User: How does this starting nanobody sit on its target, a reactive intermediate/imine deaminase from Paenibacillaceae?

Target: MRKQIIVTDKAPKPSGAYAQAVKLGNMVYVSGTCPFDLETGSVLAPGDVAKQTAIVLDYMKEILEEAGSSLEHVVKVTAFLDDLDGFKAYNEVYSGYFEHEPPARSTVEIVKFPPGMTVEIECIAYMDEEETGH

Nanobody: QVQLVESGGGLVQAGGSLRLSCAASGFLIKDYVLAWYRQAPGKEREWVAAIQPSGGRPKYADSVKGRFTISRDNAKNTVYLQMNSLKPEDTAVYYCYVDIDKPYWGQGTQVTVSA

Reply: All structures and binding effects here are computed from models, not measured. Numbering runs sequentially along each chain, without an antibody scheme.

The nanobody's framework Tyr37 and Trp47 rest on target Pro46, with Trp47 also covering target Pro115 and Gly116, and its Asp62 pairs with target Lys112. In CDR2, Gln52 hydrogen-bonds to the target's Gly47 backbone, while Arg57 and Lys59 meet an acidic patch. CDR1's Val33 lies against target Asp48, and CDR3's Asp99 against target Lys51. This is the first baseline.

User: Tell me what changing the binder's Arg57 to Ser and Lys59 to Ala does to affinity.

Reply: It lowers predicted affinity sharply. In the baseline, Arg57 forms salt bridges with target Asp83 and Asp85, and Lys59 with target Asp82 and Asp83. The variant has no reliable placement, plausibly because short, neutral side chains cannot complement that patch.

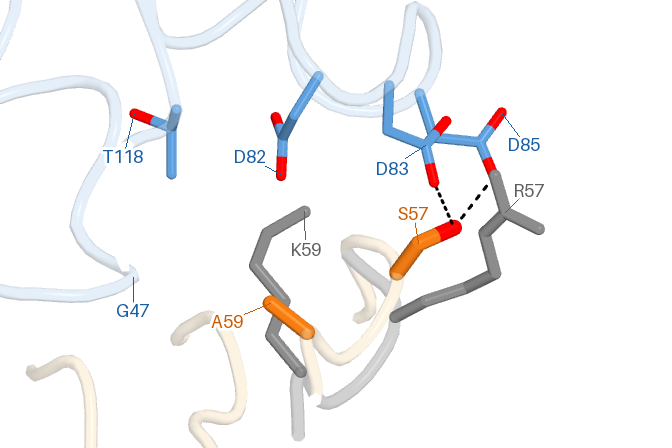
Arg57 to Ser and Lys59 to Ala near target Asp82, Asp83 and Asp85, with old side chains gray, new ones orange and target residues blue. Throughout, dashed lines are the polar contacts of just the one model drawn; the description keeps to bonds found in a majority of the models.

User: Classify the design with Tyr32 to Asn, Pro58 to Ala and Asp99 to Tyr as affinity-enhancing, affinity-reducing or neutral.

Reply: Affinity-enhancing, by prediction, so it becomes the baseline. Tyr99 lies against the target's nonpolar Leu44, Ala45 and Ile55, a natural setting for a ring, and makes a backbone hydrogen bond with target Lys51. Asn32 also bonds to that lysine, whereas Tyr32 had no steady partner. Position 58 stays out of contact. Elsewhere, binder Tyr97 engages target Ala45 and Pro46, while Lys59 loses target Asp83. This design alone cannot divide the credit.

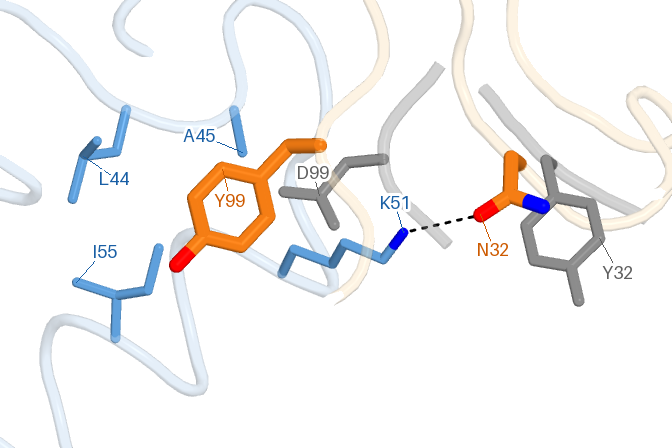
Asp99 to Tyr and Tyr32 to Asn beside target Leu44, Ala45, Lys51 and Ile55.

User: Which better describes the design with Val33 to Asn and Arg57 to Tyr: stronger than the baseline, or weaker?

Reply: A weaker binder in the model. Asn33 touches target Asp48 as valine does. Tyr57 still leans on target Asp85 but gives up arginine's salt bridges, so the lost charge may be responsible.

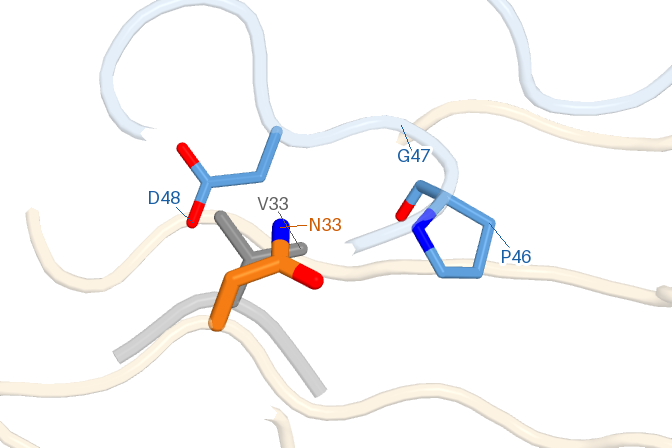
Val33 to Asn near target Pro46, Gly47 and Asp48.

User: Is binding worse or better with Ala50 to Glu, Lys59 to Asn and Tyr99 to Glu?

Reply: Predicted binding is far worse, and no dependable pose emerges. The changes remove the Tyr99 ring and the charge that pairs with target Asp82. They also add acids facing an already acidic site, which may repel them.

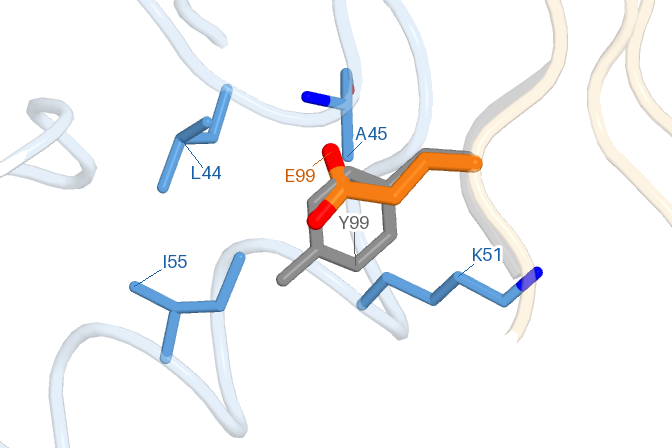
Tyr99 to Glu, laid onto the baseline pose, near target Leu44, Ala45, Lys51 and Ile55.

User: Does Tyr99 to Asp alone strengthen binding?

Reply: No, computed binding gets much weaker, and the placement becomes uncertain. This reversal isolates position 99. A short, charged side chain probably cannot replace the ring against target Leu44, Ala45 and Ile55.

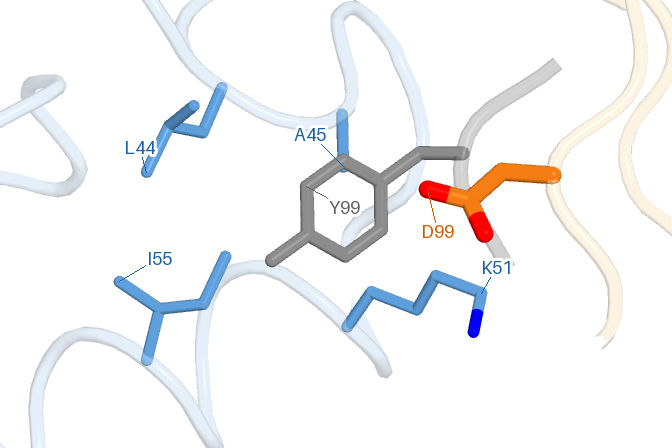
Tyr99 to Asp beside target Leu44, Ala45, Lys51 and Ile55.

User: Tell me what Arg57 to Ser together with Tyr99 to Asp does to affinity.

Reply: It lowers modelled affinity greatly. Ser57 only grazes target Asp83. Asp99 gains a salt bridge with target Lys51 but abandons the nonpolar patch, and the hydrogen bonds from binder Asn32 and Tyr97 disappear. The new charge pair apparently cannot repay those losses.

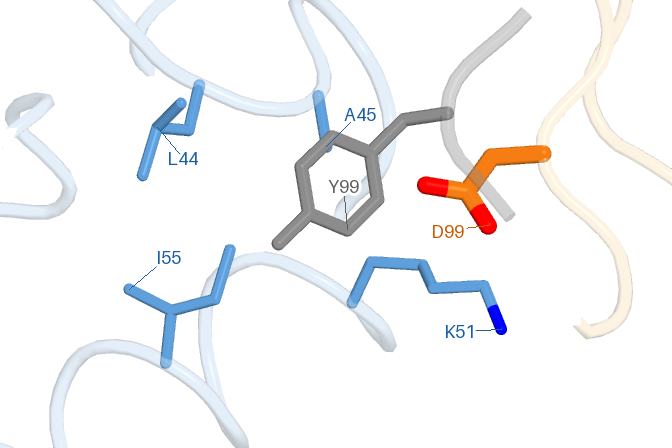
Tyr99 to Asp near target Leu44, Ala45, Lys51 and Ile55.

User: How would you classify Ala35 to Ile, Ala50 to Pro and Ile100 to Leu?

Reply: Affinity-reducing, as predicted against the baseline. Ile35 presses on target Pro46, which alanine only brushes, but Pro50 has no lasting contact and Leu100 stays marginal at target Lys51. Binder Tyr37 loses target Pro46, Asn32 loses its hydrogen bond, and Lys59 trades its salt bridge with target Asp82 for packing and a backbone hydrogen bond. The added bulk may shift the fit.

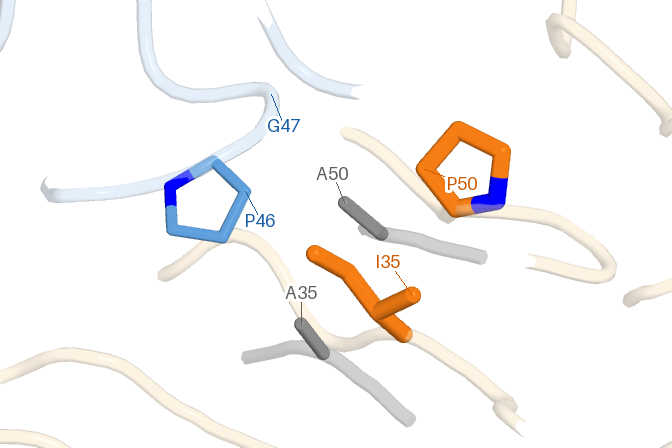
Ala35 to Ile and Ala50 to Pro beside target Pro46 and Gly47.

User: Do Leu34 to Met and Gly56 to Ser make a stronger binder or a weaker one?

Reply: A stronger one by prediction, and both changes join the baseline. Neither position holds a steady target contact before or after, and binder Arg57 even loses its salt bridge with target Asp85. The contacts do not explain this gain.

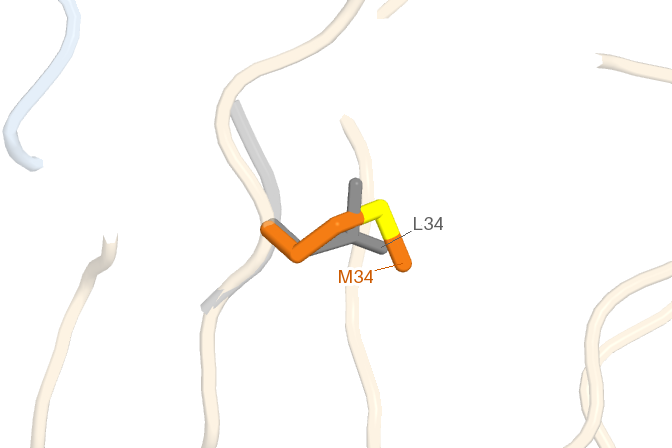
Leu34 to Met, with no target residue close enough to draw.

User: Is binding worse or better with Ala35 to Lys and Tyr99 to His?

Reply: Much worse in the model, with no trustworthy pose. Lysine may crowd target Pro46, which Ala35 just reaches, while histidine offers the nonpolar patch a smaller, more polar ring. Either could contribute.

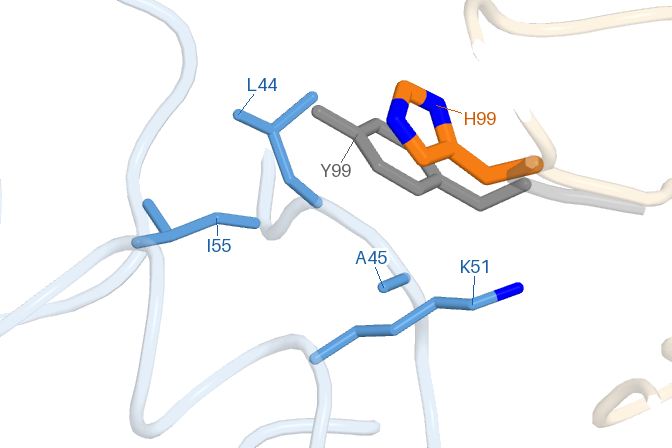
Tyr99 to His, laid onto the baseline pose, near target Leu44, Ala45, Lys51 and Ile55.

User: Do Lys59 to Arg, Tyr97 to Leu and Tyr99 to Phe strengthen binding?

Reply: No, expected binding gets far weaker, and the new contacts are uncertain. Arg59 keeps the charge and Phe99 the ring, but both tyrosine hydroxyls go. Leucine may be a poor substitute for Tyr97, which bonds to the target's Ala45 backbone and rests on its Pro46, though no change is isolated.

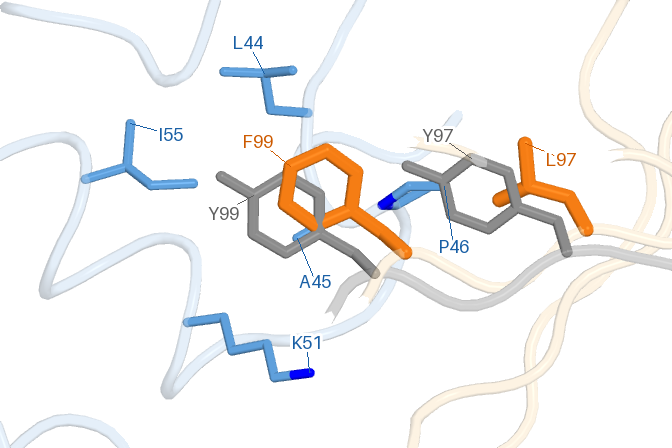
Tyr99 to Phe and Tyr97 to Leu near target Leu44, Ala45, Pro46 and Ile55.

User: Tell me what Val33 to Asp and Arg57 to Asn do to affinity.

Reply: They lower predicted affinity steeply, leaving no convincing pose. Val33 sits against target Asp48, so an acid there probably meets repulsion. Asparagine may also be too short to reach target Asp85, whose backbone Arg57 bonds to in this baseline.

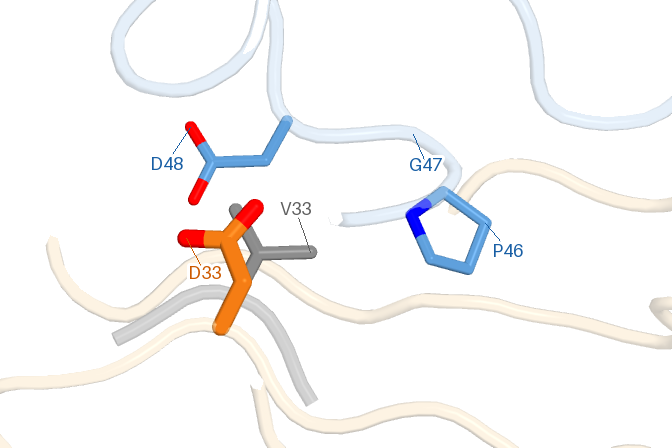
Val33 to Asp beside target Pro46, Gly47 and Asp48.

User: Classify Tyr99 to Ile with Pro103 to Lys: enhancing, reducing or neutral?

Reply: Strongly affinity-reducing in the model, which cannot place it reliably. Isoleucine is nonpolar but lacks tyrosine's reach and flat face. Lysine brings a charge where Pro103 skims target Leu44. Both may suit that patch poorly.

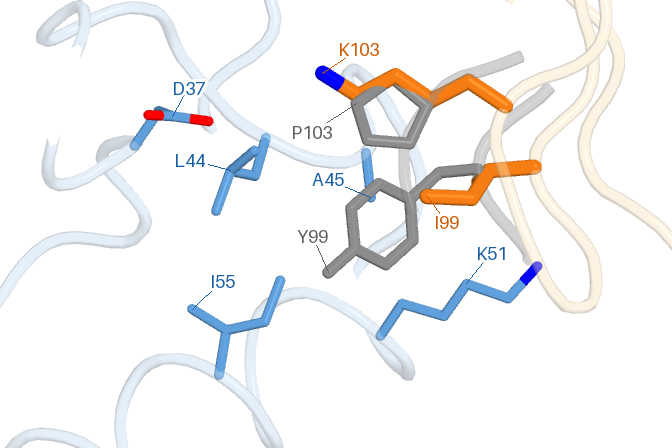
Tyr99 to Ile and Pro103 to Lys near target Asp37, Leu44, Ala45 and Ile55.

User: Is the design with Val33 to Arg, Gln52 to Thr and Tyr99 to Phe stronger or weaker than the baseline?

Reply: Far weaker by prediction, with its pose unresolved. Arginine could in principle pair with target Asp48 but may be too large for valine's place. Threonine may fall short of the target's Gly47 backbone, which Gln52 reaches. Phe99 again comes with other changes, so its own effect is unknown.

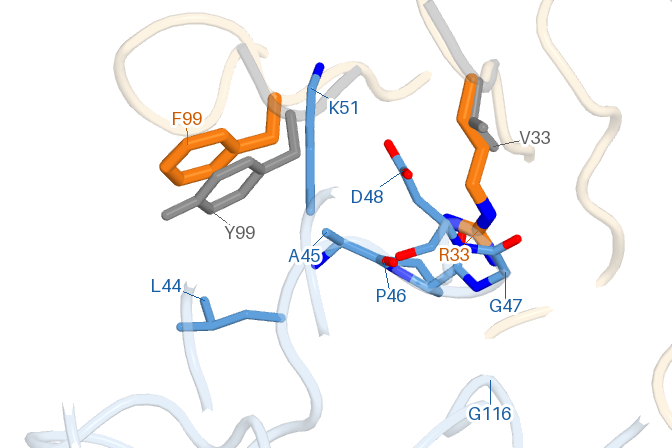
Tyr99 to Phe and Val33 to Arg, laid onto the baseline pose, near target Leu44, Asp48, Lys51 and Ile55.

User: Is binding worse or better with Ile29 to Phe?

Reply: Predicted binding is better, and Phe29 enters the baseline. Neither residue at this CDR1 position steadily touches the target, so contacts offer no explanation. The larger ring might support the loop's shape.

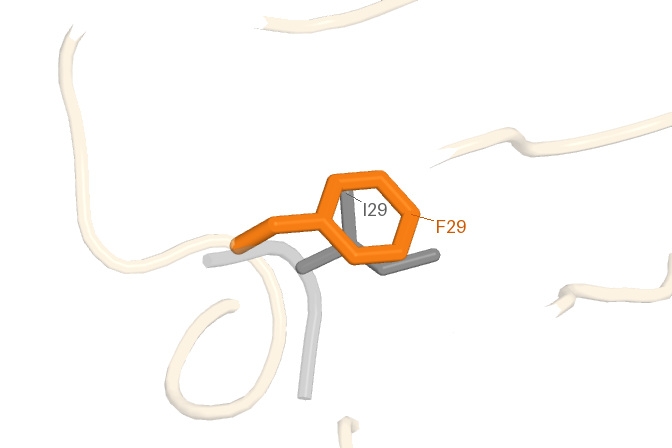
Ile29 to Phe, with no target residue near enough to show.

User: Does Tyr99 to Asp strengthen binding on this baseline?

Reply: No, modelled binding gets much weaker. Asp99 touches target Ala45 and Lys51 and keeps the backbone hydrogen bond, but misses target Leu44 and Ile55. Binder Asn32 and Pro103 lose their contacts too. Gains at binder Lys59 and Ile100 do not compensate, again suggesting that the nonpolar patch needs covering.

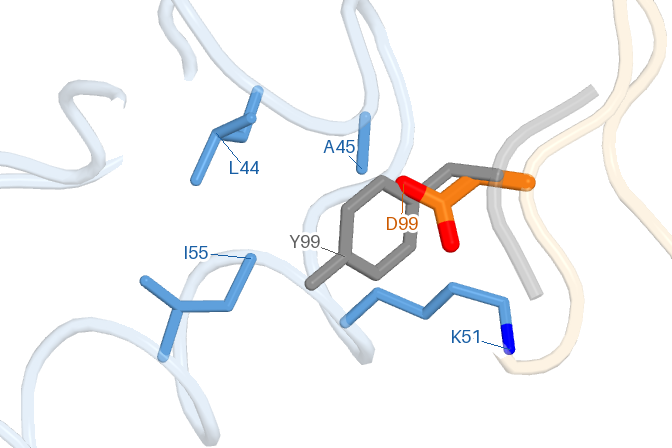
Tyr99 to Asp alongside target Leu44, Ala45, Lys51 and Ile55.

User: Tell me what Val33 to Leu, Tyr99 to Ser and Ile100 to Asn do to affinity.

Reply: They lower computed affinity heavily, with no clear pose. Serine is probably too small to replace Tyr99's packing, and Leu33 may crowd target Asp48. Ile100 has only a glancing contact with target Lys51 to lose.

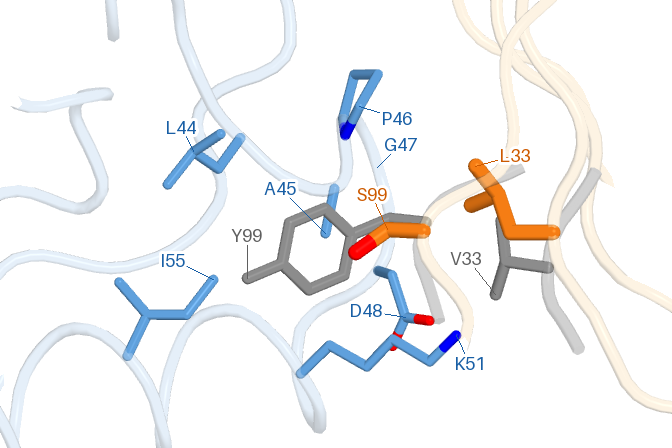
Tyr99 to Ser and Val33 to Leu near target Leu44, Asp48, Lys51 and Ile55.

User: Which design comes out best?

Reply: The one carrying Phe29, Asn32, Met34, Ser56, Ala58 and Tyr99. It is predicted to bind far better than the start, with a confidently modelled interface.

Its sequence: QVQLVESGGGLVQAGGSLRLSCAASGFLFKDNVMAWYRQAPGKEREWVAAIQPSGSRAKYADSVKGRFTISRDNAKNTVYLQMNSLKPEDTAVYYCYVYIDKPYWGQGTQVTVSA

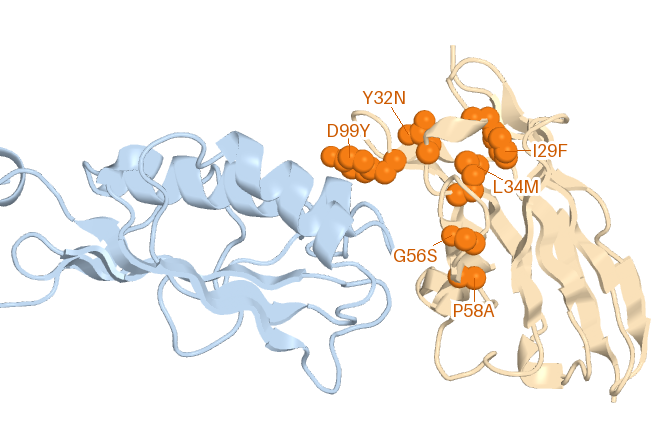
The final complex, with the target pale blue, the binder pale orange and side chains that differ from the start as orange spheres.

User: What does this target want from a binder?

Reply: The predictions favor aromatic cover for the target's Leu44 to Pro46 loop and nearby Ile55, supplied by binder Tyr37, Trp47, Tyr97 and Tyr99, with help from Pro103. Tyr99 has the clearest support, although only aspartate is compared with it in isolation.

Around that core, they favor hydrogen bonds from Asn32 to target Lys51 and from Gln52 to target Gly47, a compact Val33, and charge pairs from Lys59 to target Asp82 and from Asp62 to target Lys112. Designs replacing Arg57 all fare worse, but each carries other changes, and it is not among the final contacts. Phe29 helps without steady contact, as does the pair Met34 and Ser56.

The predictions argue against giving up Tyr99 and, more tentatively, against removing CDR2's positive charges, placing acids near the target's aspartates, or adding bulk at binder positions 33, 35 and 50.